# Two Helices Against a Helical Bundle: Reading a Designed Interface

## The two chains and the site

The target, a four-helix bundle protein from Polyangium fumosum (possibly one domain of a longer protein): MPACSGGARPSRPRRPRASRSGRLRAVRGFASQPCTTLRARAWDRGPRSGKEVAMALKIYSVTIEMLRRLRPVIEKIGGKDANLADQLRRAATSVPLNLHEGAYSQGRNERARWHTAMGSAAEVRACLDVAEALGYVEAVDHGLRDSLDHIIATLYRLTQR

The starting binder, a 63-residue miniprotein with two helices: DDDDDARLFFRMFRFLFREFSRRIFRFLKRFDDGDDDETVRIALKLLFRFFRSFFRQVSYALQ

Structure prediction before any mutation:
């Protein structure tokens, strides 16, 4: 069964240099998923569908509104814990930027960008949870939390289908 | 279909809980100096928050 090697994309079009440069074998290709993740869930199903692109574009506006609502929260956290606020700010801006970049990429790069956006969205939620648990902010607005849950679920479907 | 829904639920839980655990563990390590009731209280709050968000996320994913 040559299915695992079916990727037969013989060229390595993206990385000219090999492993030595990896800070770490790091899973930079974390989303690239070679045959070792052999679940038939097709991380490599060919071009993105029009439904996926439409879903990504629709949720993009939700991510931008999330940023707007996060501004005052980030400022308030920053008065108590600058490192947490910076972490939240970087994660939050990363979500729409990677979502947008994925919509204009193809193949593995598309899903890698959306997978990064998903990780960033999960980090936003974690930062907010920590800030509330430590008392830096009062309970974050329900609508903001709901939007974040919606964003994460949508990105999960975009990256795990 | 119940089997497909259960499969989605389990896959989402495994993925999202792993992400949650990895990030929260690092935050909780920062407060390990006073390994006391406050650390446990914070951890329980974060866990309750995770599950509340998780069920909402699953609900959206099933739509």

The site on the target is mostly helical. A greasy strip containing A126, V130, A133 and L134 is flanked by charged residues: E123, R125, D129, E132, R145 and D146. I152 and Y156 form another patch, with D149 close by.

Both binder helices lie on this surface. On helix 1, L8, M12 and F15 meet Y156, while F27 and F31 reach the greasy strip. On helix 2, I42, K45 and L46 cover the strip's far end, and R56, Q57 and Y60 make polar contacts around D146 and D149.

Structures and binding effects alike are computed, by modelling each interface and then scoring it; nothing here is measured. Each mutant is compared with the parent sequence, meaning the best design so far, and takes its place only if it is predicted to bind better.

## The charged belt and V130

In the starting design, binder F20 only grazes target R125. Binder R49 rests on D129 and pairs with E132, but also sits near R145, which is positive too. Does F20D/R49N improve complementarity at the interface with the target?

Yes, binding is predicted to improve by a wide margin, so both replacements are kept. D20 now forms a salt bridge with R125, and N49 stays against D129 without a charge. Relief from the R49–R145 repulsion may contribute, but this mutant cannot divide the credit between its two replacements.

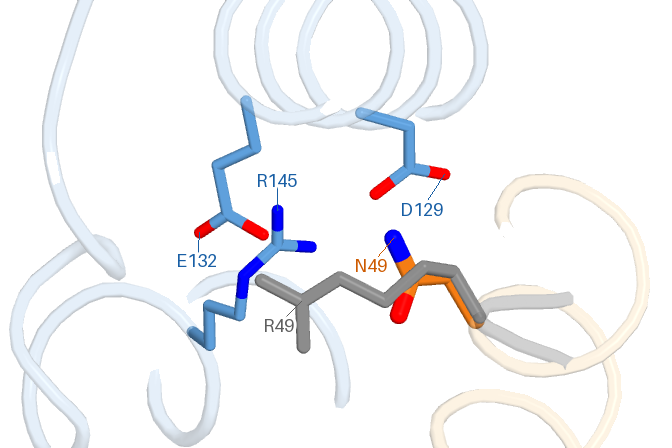
Close-up of R49N, with the old side chain gray, the new one orange, and target residues D129, E132 and R145 blue. Throughout, dashed lines are the polar contacts of just the one model drawn; the discussion ignores those that don't recur across predictions.

Binder F27 lies on helix 1, against target V130 and L134. What's F27I likely to do to binding?

Likely enhance it, by a clear but smaller step, and I27 joins the parent sequence. The new side chain touches A126 and V130 only lightly, while binder R23 regains a salt bridge with E123. Perhaps the smaller isoleucine suits this shallow, greasy surface better than a broad ring.

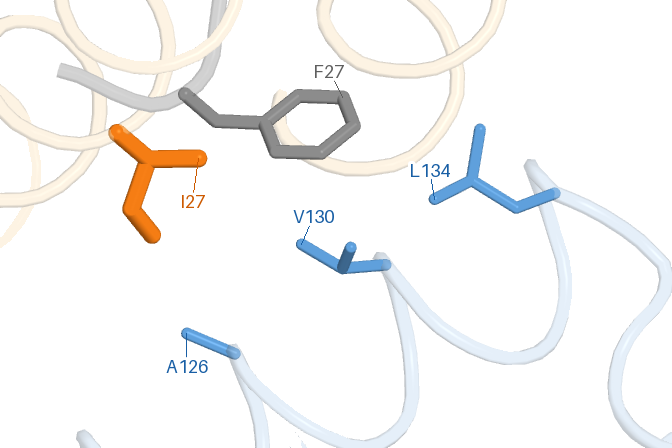
Close-up of F27I, with target residues A126, V130 and L134.

## The L134 end and the polar rim

Binder F31, near the end of helix 1, and I42, early in helix 2, both lie against target L134. We are deciding which designs to keep, so should the F31K/I42K mutant bind the target worse than the parent sequence?

Yes, much worse, according to the prediction, and neither replacement is kept. K31 has no lasting contact with the target, and K42 only brushes L134. A likely reason is that charged lysines are poor partners for a greasy leucine, though the pair does not show which replacement costs more.

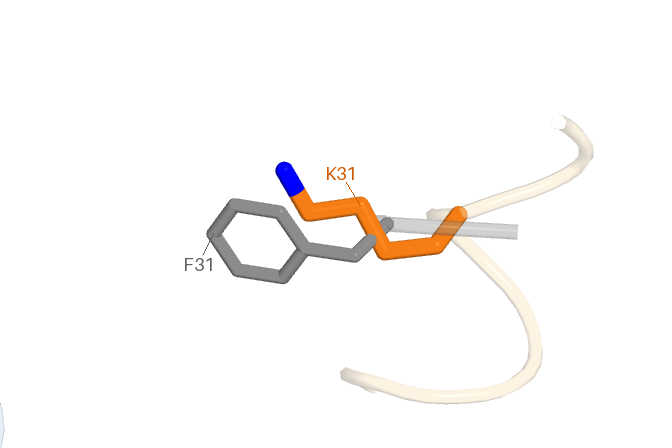
Close-up of F31K, with the old binder laid onto the new pose and no target residue close enough to be drawn.

Binder N49 rests on target D129 and hydrogen-bonds to it. Kindly say what you would expect N49R, which restores the starting residue, to do to the strength of binding.

Probably weaken it, and severely; N49 stays. R49 recovers its salt bridge with E132 and still touches D129, yet it is again close to R145. Repulsion between the two arginines could outweigh the recovered pairing. The result also suggests that R49N matters to the first mutant's predicted gain, while leaving D20's share open.

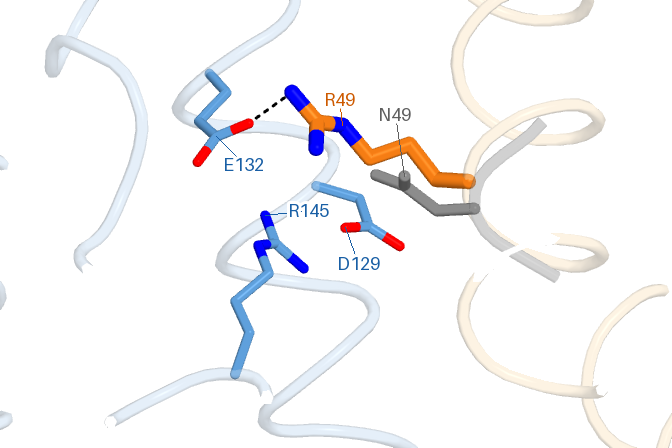
Close-up of N49R, with target residues D129, E132 and R145.

Binder K45 lies over target D129, E132 and A133 and pairs with E132. Further along helix 2, R56 pairs with D146 and rests on D149. Should K45Y/R56N be considered a gain-of-binding mutant?

No, binding is predicted to be about neutral, and the parent sequence stands. Y45 keeps the same three neighbors and hydrogen-bonds to E132; N56 hydrogen-bonds to D146 and D149. Polar contacts seem able to stand in for the lost charges, although opposite effects at the two positions could also cancel.

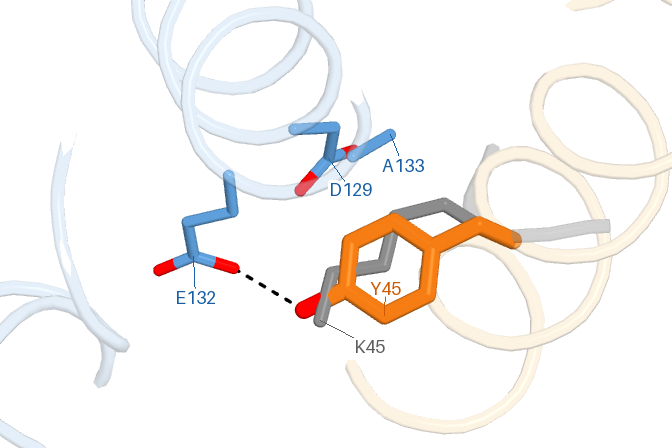
Close-up of K45Y, with target residues D129, E132 and A133.

## From R125 to Y156

Binder D20, midway along helix 1, holds a salt bridge with target R125. Does D20Y improve complementarity at the interface with the target?

Yes, binding is predicted to improve clearly, and Y20 is carried forward. Its side chain lies against both R125 and D129 and hydrogen-bonds to D129. Elsewhere, the side chain of R11 gains a hydrogen bond to the backbone of R161. A larger side chain that is both aromatic and polar plausibly uses this charged patch more fully than a short acid does.

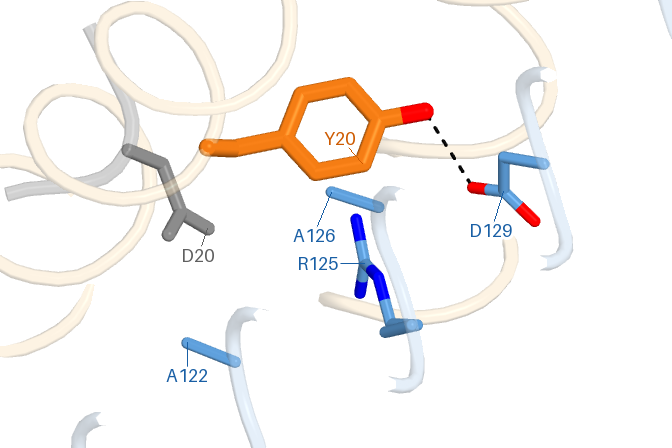
Close-up of D20Y, with target residues R125 and D129 beside A122 and A126.

On helix 2, binder S53 touches target R125 and hydrogen-bonds to R145 and D149. Y60 hydrogen-bonds to D146 and lies against D146, D149 and H150. What's S53K/Y60L likely to do to binding?

Likely diminish it, by a large amount, so both replacements are dropped. The model no longer settles on a reliable placement, leaving no new contacts to interpret. K53 would bring positive charge toward two arginines, and L60 cannot form a side-chain hydrogen bond; either change could be responsible, and the pair does not separate them.

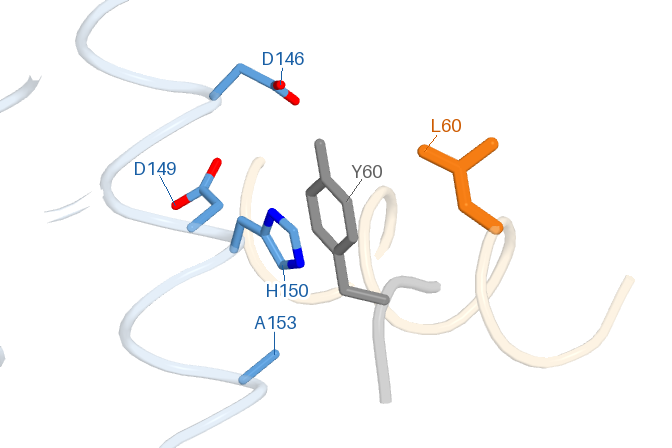
Close-up of Y60L, with the mutant laid onto the earlier design's pose and target residues D146, D149, H150 and A153.

Binder M12, near the start of helix 1, rests on target Y156, and its backbone hydrogen-bonds to the same residue. We are choosing designs to keep, so should the M12F mutant bind worse than the parent sequence?

Yes, far worse, by prediction, and M12 remains. F12 reaches I152, A153 and Y156, but the backbone hydrogen bond is gone. So are R11's bond to R161 and R26's salt bridge with E123. The rigid ring may force a shift that costs more than its added greasy contact returns.

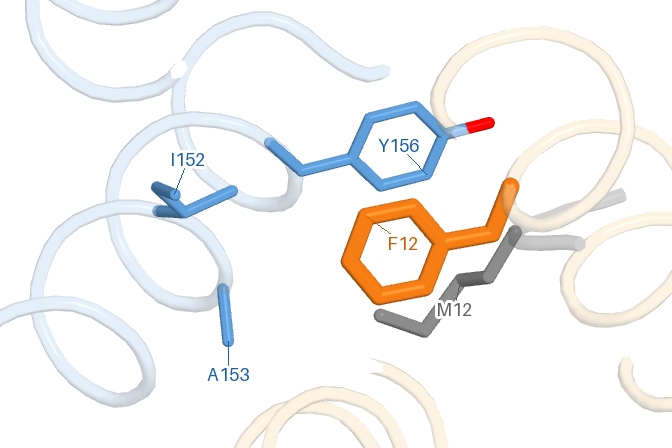
Close-up of M12F, with target residues I152, A153 and Y156.

## Helix 1's outer positions and the L134 contact

Binder F17 has no steady contact with the target. Kindly say what you would expect F17Y to do to the strength of binding, if anything.

Probably nothing much, and F17 is retained. Y17 makes no steady contact either. Adding one hydroxyl to a side chain that does not engage the target gives little reason to expect a change.

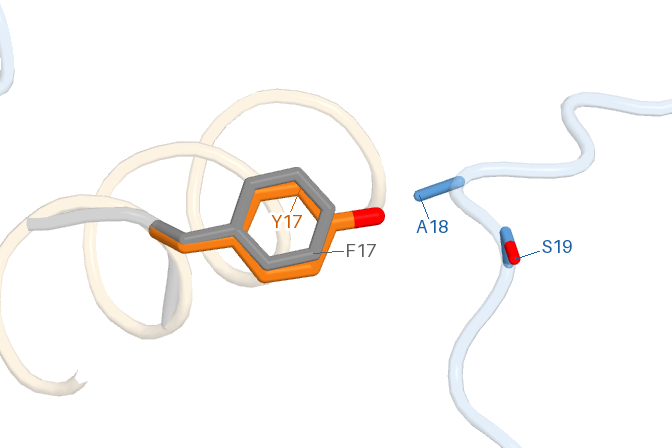
Close-up of F17Y, with the old binder laid onto the new pose and target residues A18 and S19.

Binder F31 still lies against target L134. Should F31I, tested alone, be considered a gain-of-binding mutant?

No, binding is predicted to stay about the same, and F31 is kept. I31 holds the L134 contact, and I42 now joins it there. Nearby, R30 exchanges its salt bridge with D81 for a hydrogen bond to Q87. One greasy side chain seems able to replace another here.

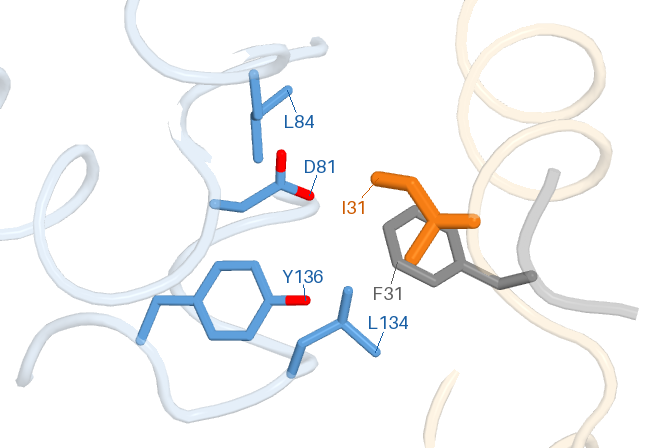
Close-up of F31I, with target residues D81, L84, L134 and Y136.

Binder K29, also on helix 1, has no lasting contact with the target. Does K29R improve complementarity at the interface with the target?

No, binding is predicted to be essentially unchanged, and K29 stays. R29 finds no steady partner either. The replacement preserves the positive charge at a position that does not engage the target.

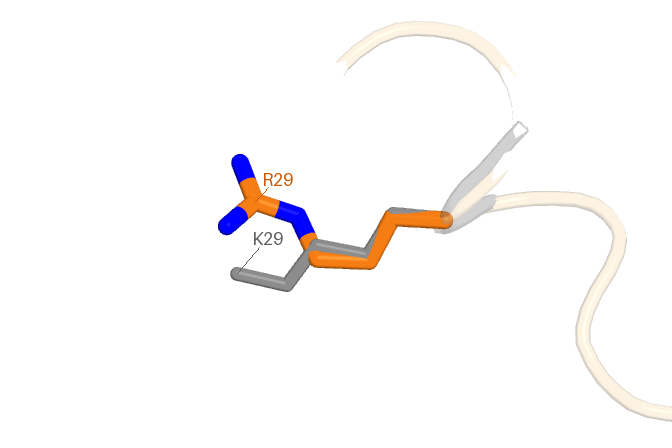
Close-up of K29R, with no target residue close enough to be drawn.

Binder I42 makes light contact with target A133 and L134 from helix 2. What's I42E likely to do to binding?

Likely diminish it, heavily, and I42 stays. The modelled complex loses its dependable arrangement, so no replacement contacts can be read. A negative charge beside alanine and leucine is a plausible cause, in keeping with the poor forecast for the earlier mutant that placed a lysine here.

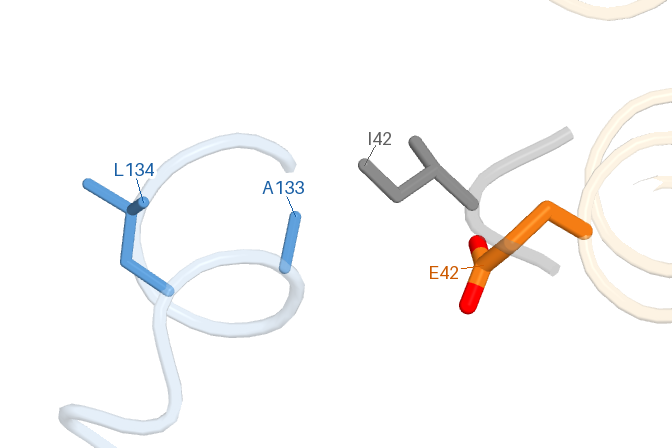
Close-up of I42E, with target residues A133 and L134.

## The A122 face and the D81 loop

Binder E19, on helix 1, just reaches target A122. We are deciding what to keep, so should the E19W mutant bind worse than the parent sequence?

Yes, much worse, the prediction says, and E19 is kept. W19 gains contact with H115, G119 and A122. Meanwhile, R23 loses its contacts with G119 and A122, and R26 loses its salt bridge with E123. The bulky tryptophan may crowd out these neighbors, so more contact at one position need not help the whole.

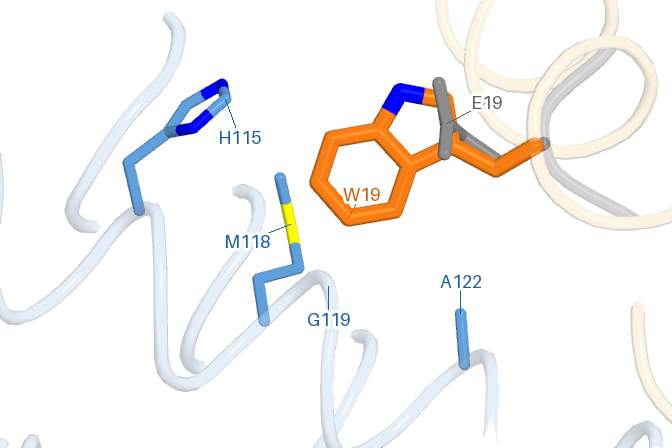
Close-up of E19W, with target residues H115, M118, G119 and A122.

Binder F50, on helix 2, merely skims target R125. Kindly say what you would expect F50L to do to the strength of binding.

Probably weaken it, by a large margin, so F50 remains. L50 skims R125 just as lightly, so its own contacts do not explain the drop. Changes appear elsewhere: R11 loses its bond to R161, L46 its contact with A133, and S53 its hydrogen bond to R145, while the backbone of Q63 gains one to R157.

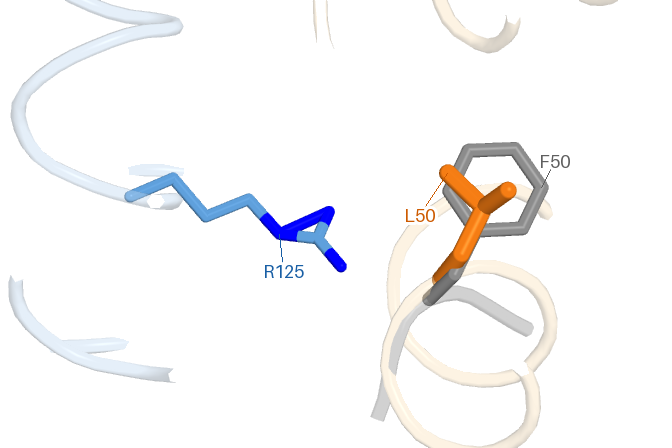
Close-up of F50L, with target residue R125.

Binder R30, near the end of helix 1, pairs with target D81 in a loop and rests on N83. Should R30Q be considered a gain-of-binding mutant?

No, binding is predicted to be roughly neutral, and R30 stays. Q30 hydrogen-bonds to N83, and R26 gains a hydrogen bond to Q87, but S53 loses its contacts with R125 and R145. The new polar contacts may offset what is lost.

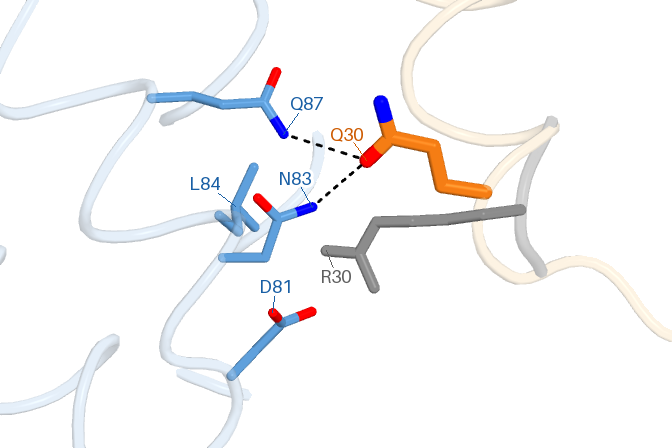
Close-up of R30Q, with target residues D81, N83, L84 and Q87.

The same R30, with the same D81 and N83 contacts, can also lose its side chain altogether. Does R30G improve complementarity at the interface with the target?

No, binding is again predicted to be about unchanged, and the parent sequence keeps R30. G30 has no steady target contact, though R26 gains a hydrogen bond to Q87 and L28 reaches L134. With both replacements neutral, the D81 salt bridge seems dispensable, perhaps because the loop it reaches lies at the edge of the site.

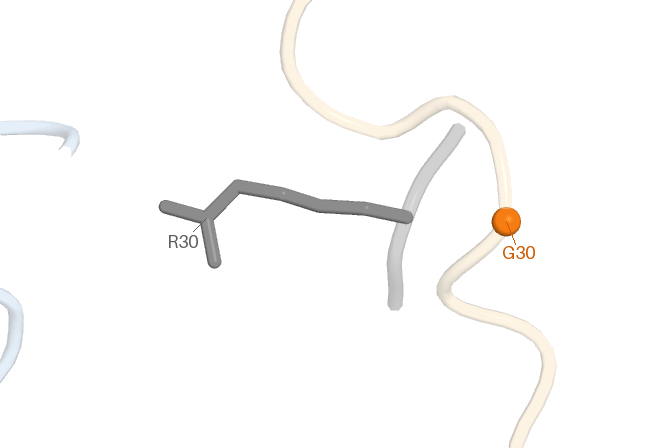
Close-up of R30G, with the old binder laid onto the new pose and no target residue close enough to be drawn.

## What this target favors in a binder

The best design overall is the parent sequence that keeps R30. It carries F20Y, F27I and R49N relative to the start, and is predicted to bind far better: DDDDDARLFFRMFRFLFREYSRRIFRILKRFDDGDDDETVRIALKLLFNFFRSFFRQVSYALQ

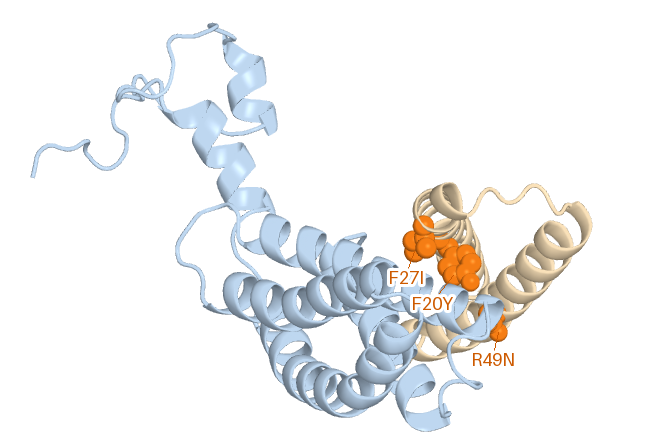
The whole final complex, with the target pale blue, the binder pale orange, and the side chains that differ from the start, Y20, I27 and N49, as orange spheres.

The predictions favor a binder that matches each part of the surface in kind. Along the strip from A126 to L134, they favor greasy side chains of moderate size: isoleucine at 27, and isoleucine at 42 rather than either charge tried. Position 31 accepts phenylalanine or isoleucine; lysine there was tested only alongside I42K, so its own cost is uncertain.

Beside D129 and R145, they favor a neutral, polar asparagine at 49 and disfavor arginine, even though arginine can pair with E132. At 20, between R125 and D129, tyrosine is favored over aspartate.

Near Y156, methionine at 12 is favored over phenylalanine. Around D146 and D149, keeping S53 and Y60 is the cautious choice, since replacing both is predicted to be costly. Positions 45 and 56 tolerate a joint change to other polar side chains.

Bulk deserves care: tryptophan at 19 gains contacts yet is predicted to hurt. F50 is also worth keeping, for reasons its contacts do not reveal. Positions 17, 29 and 30 look permissive to the replacements tried, so they offer little leverage on predicted binding.